The chemical problem at this site is how to cover a largely nonpolar, helical surface while also satisfying the charged and polar groups scattered across it. The target is FlgB, a putative flagellar basal-body rod protein from Pseudomonas, and the binder is a 65-residue minibinder. All structures and binding outcomes here are computed, and none has been checked by experiment.

Target sequence, possibly a single domain of the protein: MSTDMNLAVETVRFAMSLEQLRAKVAAHNIAMANVPGGKAMRLNGYEPMAALRGLHNDPELFAQSLRSLQDSELTPYLQSYTPSTPLALDGEVAQMSAASGRYQALADGVSRQFALMQLAVRGGR

Starting binder: MSKRERLEELRRKGESSDASPAQKRAFYKIYGIAVELAEESGEASDIAFEAFFEVARELAEVITA

Here is the predicted structure of the unmutated complex.
């Protein structure tokens, strides 16, 4: 398996982790919507991949940095806050559904297009 | 803008990048998944296309610096 195949898989796995986190943030906010004084969560404004800019001449460092972002669980991008207005529950449910849909689409696409690595992960022979 | 027009614009961005060969190959593999999904019809394939297109677009953004 070449380094470029690993890089593609790692990039999609990172995107899947981000969608999973978006769904978890929405679920947290749904749970806290009716809790007096409850804290909400949001992902902070910068693109999480922005940290990878400038690493284009070092594919090994690029891949390592991508894995480090996943291992951090994007904690530097998470923000807890006390809502000044009530949370929009239907908005949070829509965000959760959309993130879950994107996660499933990415997982399915990886499975079909990177079959060798996905078959090994699934153990299905 | 059609999926084909969007894909062509994205291809040009990834191709013009100063990224390493390994990074460009990774871009083209993800881009290739979006191309295959663009040929499929249905709501599920539309969702999948948008998801992979966005991953390819974000990757192109960080490798074109």

The binder works mainly through its second and third helices. On helix 2, Ala26 and Ile30 cover the target's Leu7, Ala8, Thr11 and Val12, while Arg25 forms a salt bridge with the target's Asp4. On helix 3, Phe52, Leu59 and Val62 meet nonpolar target residues including Leu106, Phe62 and Met49. Each round makes one or two swaps in the parent sequence, meaning the best design so far, and is judged against it.

## Round 1: A51L and V62A

Looking at A51L with V62A, the predicted binding verdict is strongly unfavorable. Both positions lie on helix 3. In the parent sequence, Ala51 rests against the target's Leu106, and Val62 fits among its Met49, Leu52, Arg53 and Phe62. The variant docks differently, with Leu51 on the target's Gln20 and Tyr103 and Ala62 grazing its Ala31. Added bulk at one position, lost bulk at the other, or both could upset the original fit.

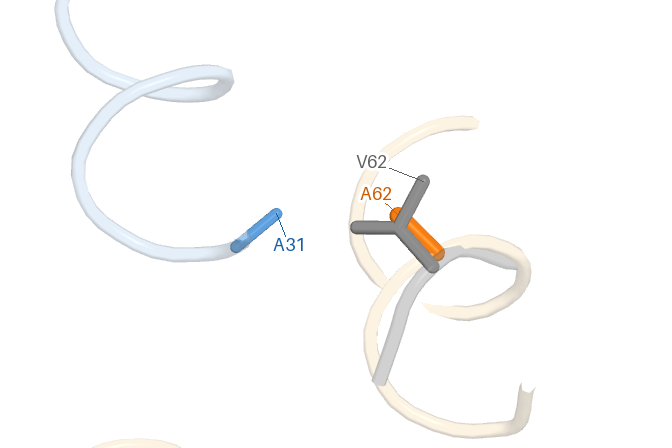
V62A near the target's Ala31, with the old binder laid onto the new pose, the old side chain gray, the new one orange and target residues blue. In every panel, a dashed line is a polar contact in that particular model; some don't hold up in repeat predictions, and the text doesn't count them.

## Round 2: Q23D

Binding-wise, the Q23D variant is predicted to be severely impaired. Gln23, on helix 2, lies against the target's His56 and Phe62, whereas the aspartate variant has no reliable modelled pose. Aspartate is shorter and charged, so it probably reaches less well and is costlier to shield from water beside an aromatic ring.

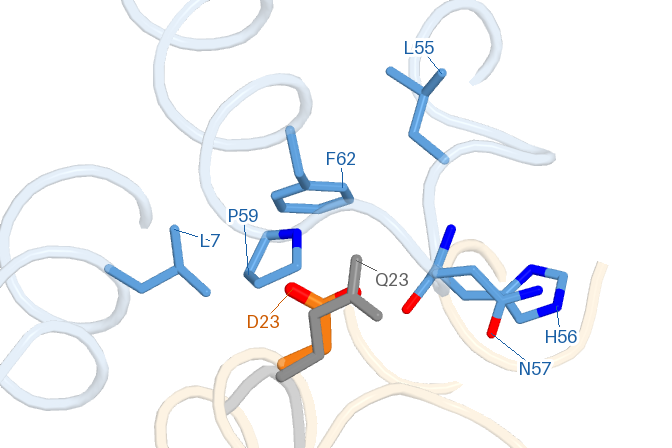
Q23D laid onto the earlier pose, with the target's Leu7, His56 and Phe62.

## Round 3: I47L and V55I

Once I47L and V55I are made, the modelled interaction with the target is badly undermined. On helix 3, Leu47 presses against the target's Gly101 and Ala105, which Ile47 only brushes. Ile55 settles on the target's Ala15 and Leu106, where Val55 makes faint contact. Meanwhile, the binder's Lys29 loses the target's Phe114. Closer local packing may come at the expense of fit elsewhere, though neither swap can be blamed alone.

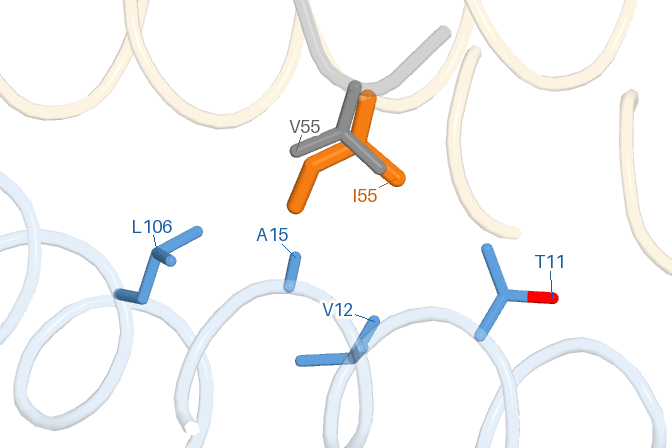
V55I with the target's Thr11, Val12, Ala15 and Leu106.

## Round 4: I30V and V62L

If I30V and V62L are applied to the binder, binding is expected to drop sharply. Ile30, on helix 2, covers the target's Ala8, Thr11 and Val12, while Val62 fills the patch around the target's Met49 and Phe62. The variant cannot be placed with confidence. Both swaps preserve nonpolar character, which suggests that size and branching matter at one or both positions.

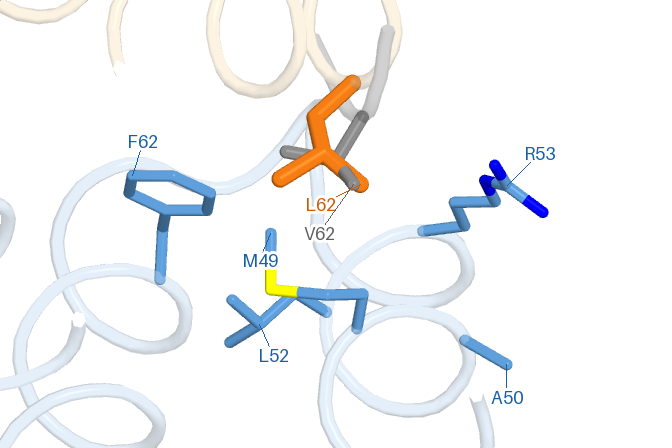
V62L with the target's Met49, Leu52, Arg53 and Phe62.

## Round 5: F52I and V62D

As for F52I with V62D, the binder is predicted to end up binding far worse. Phe52, on helix 3, spans the target's Val12, Leu106 and Gly109, and isoleucine gives up that broad ring. Asp62 brings a charge to a mostly greasy patch, despite the target's nearby Arg53. Either change could explain why no dependable pose emerges.

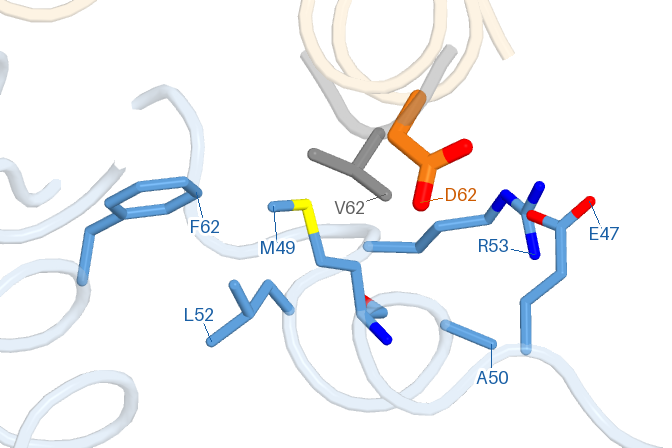
V62D laid onto the earlier pose, with the target's Met49, Leu52, Arg53 and Phe62.

## Round 6: D18S

Engineered into the parent sequence, D18S roughly preserves predicted binding. Asp18 sits in a binder loop and skims the target's His56 and Asn57, while serine skims only Asn57. The binder's Ile63 also loses contact with the target's Phe62, at no evident overall cost. This peripheral charge seems to contribute little, and the swap is not kept.

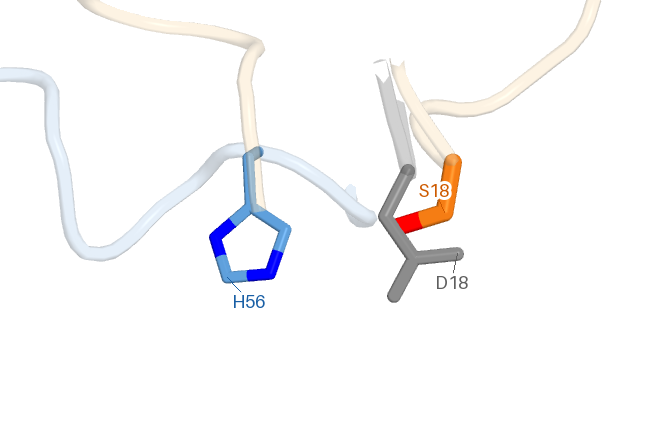
D18S beside the target's His56.

## Round 7: R57S

Looking at R57S, the computed binding verdict is neutral. Neither arginine nor serine at this helix 3 position makes a lasting contact with the target, which probably explains why so large a chemical change matters so little. The parent sequence stays as it is.

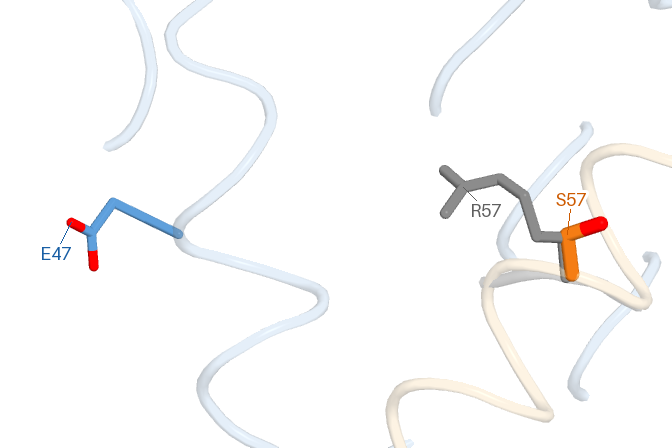
R57S with the target's Glu47.

## Round 8: E58K

Binding-wise, the E58K variant is heavily impaired in the prediction. Glu58, on helix 3, makes only glancing contact with the target's Met49, yet lysine leaves the complex without a trustworthy pose. That contact does not explain the loss. Reversing the charge might disturb the electrostatics of the binder itself or of the interface.

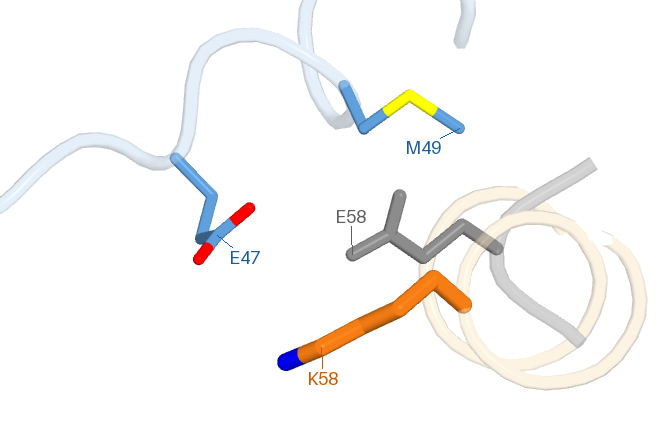
E58K with the target's Glu47 and Met49.

## Round 9: R25K and V62Y

Once R25K and V62Y are made, the predicted interaction is greatly weakened. Arg25, on helix 2, pairs with the target's Asp4, and lysine keeps the charge but has less reach and fewer hydrogen-bond donors. Tyr62 puts a large ring where valine fits between the target's Met49 and Phe62. No convincing pose results, and the two effects cannot be separated.

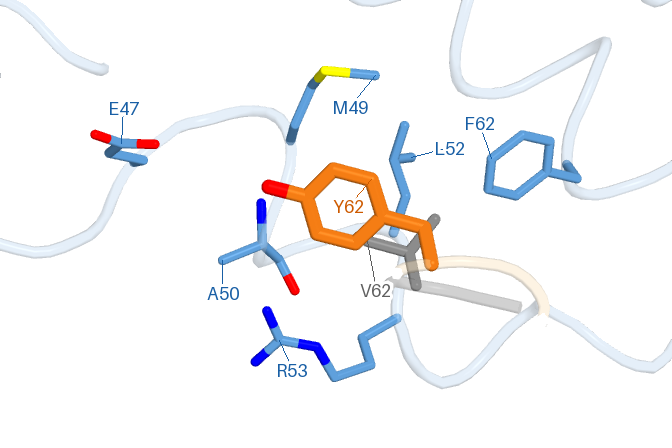
V62Y with the target's Met49, Leu52, Arg53 and Phe62.

## Round 10: A48G

If A48G is applied to the binder, predicted binding goes up. Alanine and glycine at this helix 3 position both make only light contact with the target's Ala105, so the contacts offer no clear explanation. Glycine usually destabilizes a helix, but removing the methyl group may let this one settle more comfortably against the target. The A48G variant becomes the parent sequence.

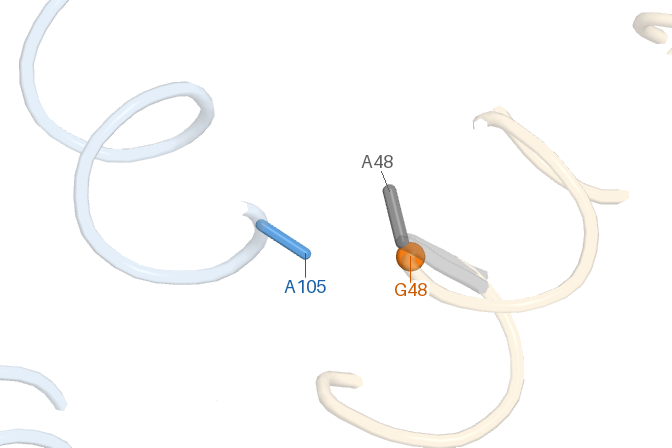
A48G opposite the target's Ala105.

## Round 11: V55F

As for V55F, the binder is expected to bind much more weakly. Val55 lies just within reach of the target's Thr11, Ala15, Met49 and Leu106. Such loose contacts might suggest a cavity to fill, but the phenylalanine variant finds no well-defined pose. The space is probably too small or poorly shaped for a ring.

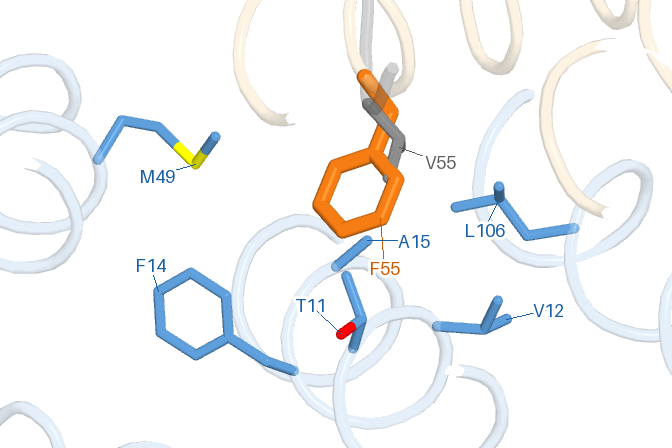
V55F with the target's Thr11, Ala15, Met49 and Leu106.

## Round 12: Q23D and E40K

Engineered into the parent sequence, Q23D and E40K greatly loosen predicted binding, leaving no credible pose. Gln23 now hydrogen-bonds to the backbone of the target's His56, and aspartate lacks glutamine's amide donor. Glu40, in a binder loop, forms a salt bridge with the target's Arg112, which lysine would repel. Since Q23D alone is already very damaging in round 2, this result says little about E40K itself.

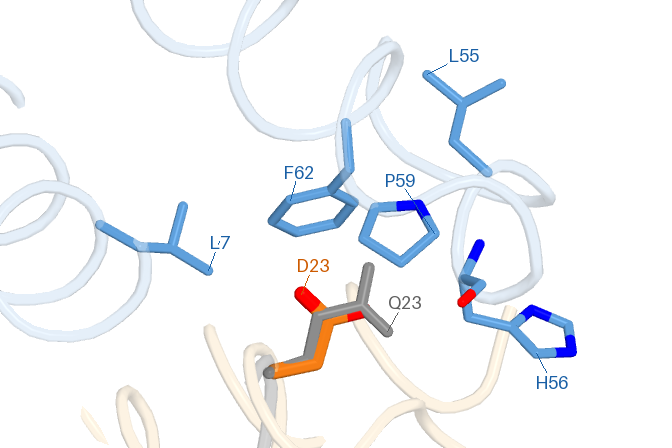
Q23D laid onto the earlier pose, with the target's Leu55, His56 and Phe62.

## Round 13: E58Y

Looking at E58Y, the predicted verdict is unfavorable. In the current parent sequence, Glu58 lies along the target's Pro48 and Met49, and tyrosine retains only Met49. The penalty is milder than for lysine on the earlier parent sequence. Both results fit a preference for glutamate's shape or negative charge, although no salt bridge to the target is seen here.

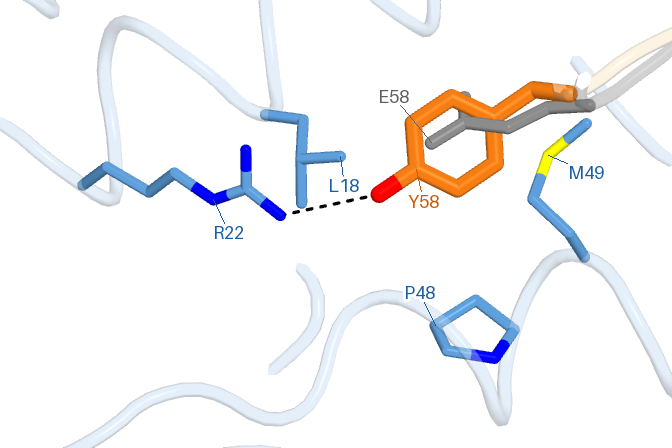
E58Y with the target's Pro48 and Met49.

## Round 14: V55Q

Binding-wise, the V55Q variant is computed to be much poorer. Glutamine leans on the target's Ala15 in place of valine's light contacts around the pocket, and brings a polar amide into mostly nonpolar surroundings. Isoleucine (in a double swap), phenylalanine and glutamine are all larger than valine, so limited room is a plausible common cause.

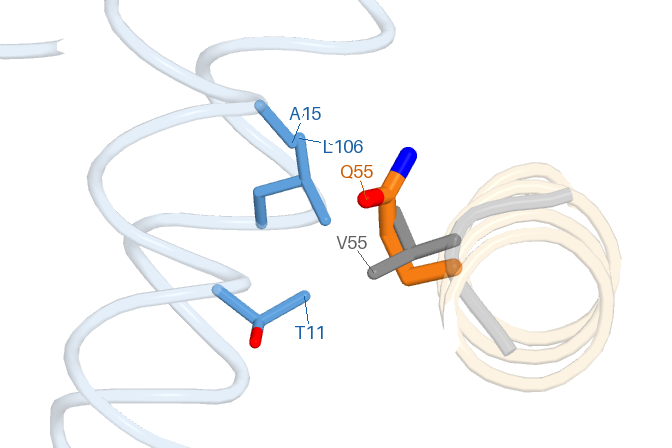
V55Q with the target's Thr11, Ala15 and Leu106.

## Round 15: A26Q and I33T

Once A26Q and I33T are made, the modelled interaction is seriously undermined, and the pose becomes uncertain. Both swaps are on helix 2. Ala26 nestles against the target's Leu7 and Ala8, where glutamine may not fit. Ile33 lightly touches the target's Gly109 and Gln113, and threonine offers less nonpolar surface. Crowding at position 26 is a reasonable guess, but it is not tested alone.

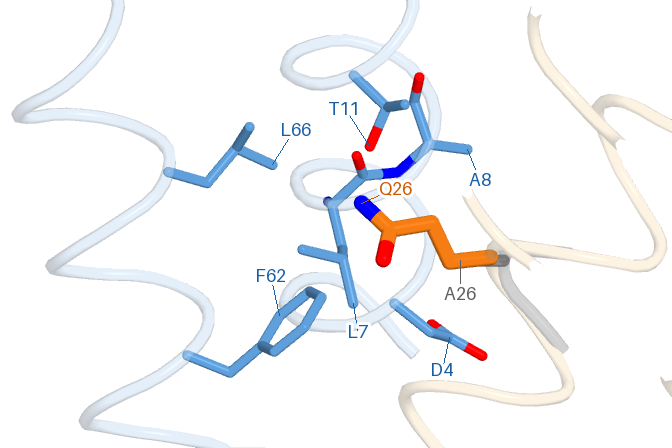
A26Q laid onto the earlier pose, with the target's Asp4, Leu7 and Ala8.

## Round 16: A22V and K29R

If A22V and K29R are applied to the binder, binding is predicted to rise. On helix 2, Ala22 scarcely reaches the target's Asp4 and Leu7, whereas Val22 packs against its Thr3 and Asp4. Arg29 keeps lysine's contacts with the target's Met5 and Ala8, reaches its Phe114 and adds a salt bridge to its Asp4. The binder's Ala26 also gains contact with that aspartate, and Ile47 with the target's Arg102.

Fuller packing and a second arginine on Asp4 plausibly secure this end of the interface, though the credit belongs to the pair. Both swaps join A48G in the parent sequence.

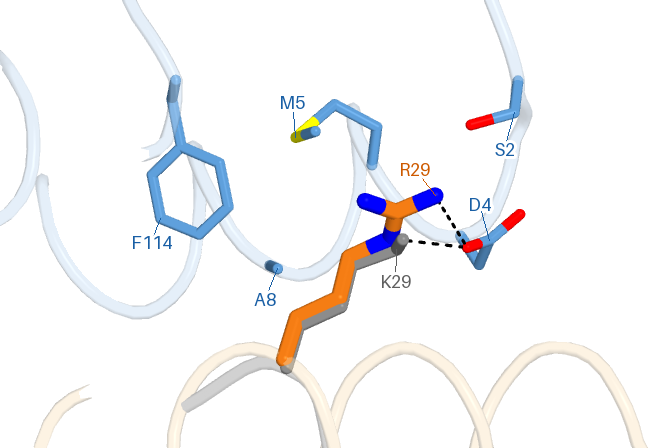
K29R with the target's Asp4, Met5, Ala8 and Phe114.

## Round 17: L59R

As for L59R, the binder ends up with far weaker predicted binding. Leu59, on helix 3, sits against the target's Thr11 and Phe62, and the arginine variant yields no secure pose. Burying a long, charged side chain in this largely nonpolar spot probably costs both packing and hydration.

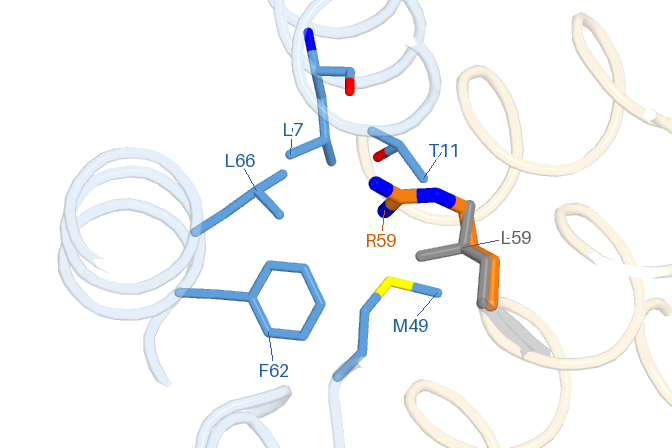
L59R laid onto the earlier pose, with the target's Leu7, Thr11 and Phe62.

## What the target asks of a binder

The best design is the one from round 16, carrying A22V, K29R and A48G. Its interface is modelled with confidence, and its predicted binding is far better than that of the starting binder.

Final binder: MSKRERLEELRRKGESSDASPVQKRAFYRIYGIAVELAEESGEASDIGFEAFFEVARELAEVITA

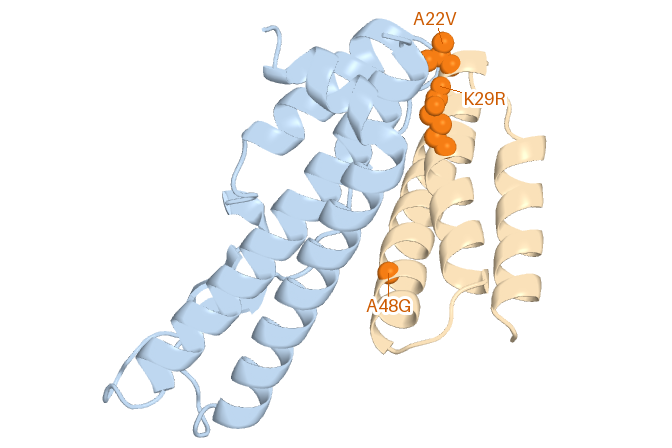
The final complex, with the target pale blue, the binder pale orange and side chains that differ from the start shown as orange spheres.

The predictions favor a closely fitted nonpolar core. The binder's Ala26 and Ile30 cover the target helix from Leu7 to Val12, Ile33 meets the target's Phe114, and Ala51 and Phe52 cover its Leu106. The binder's Leu59, Val62 and Ile63 gather around the target's Phe62. Single swaps support keeping leucine at 59, compact valine at 55 and glycine at 48. Valine also looks preferable at 62, although every replacement there comes with a second swap.

Around that core, the favored design offers matched polar partners: Arg25 and Arg29 for the target's Asp4, with Val22 packed alongside, Gln23 for the backbone of its His56, Glu36 for its Gln113 and Glu40 for its Arg112. Glutamate is preferred at binder position 58, while positions 18 and 57 tolerate serine. The predictions argue against charge in the nonpolar core, aspartate at 23, lysine or tyrosine at 58, and extra bulk at 55, however loosely packed that position appears.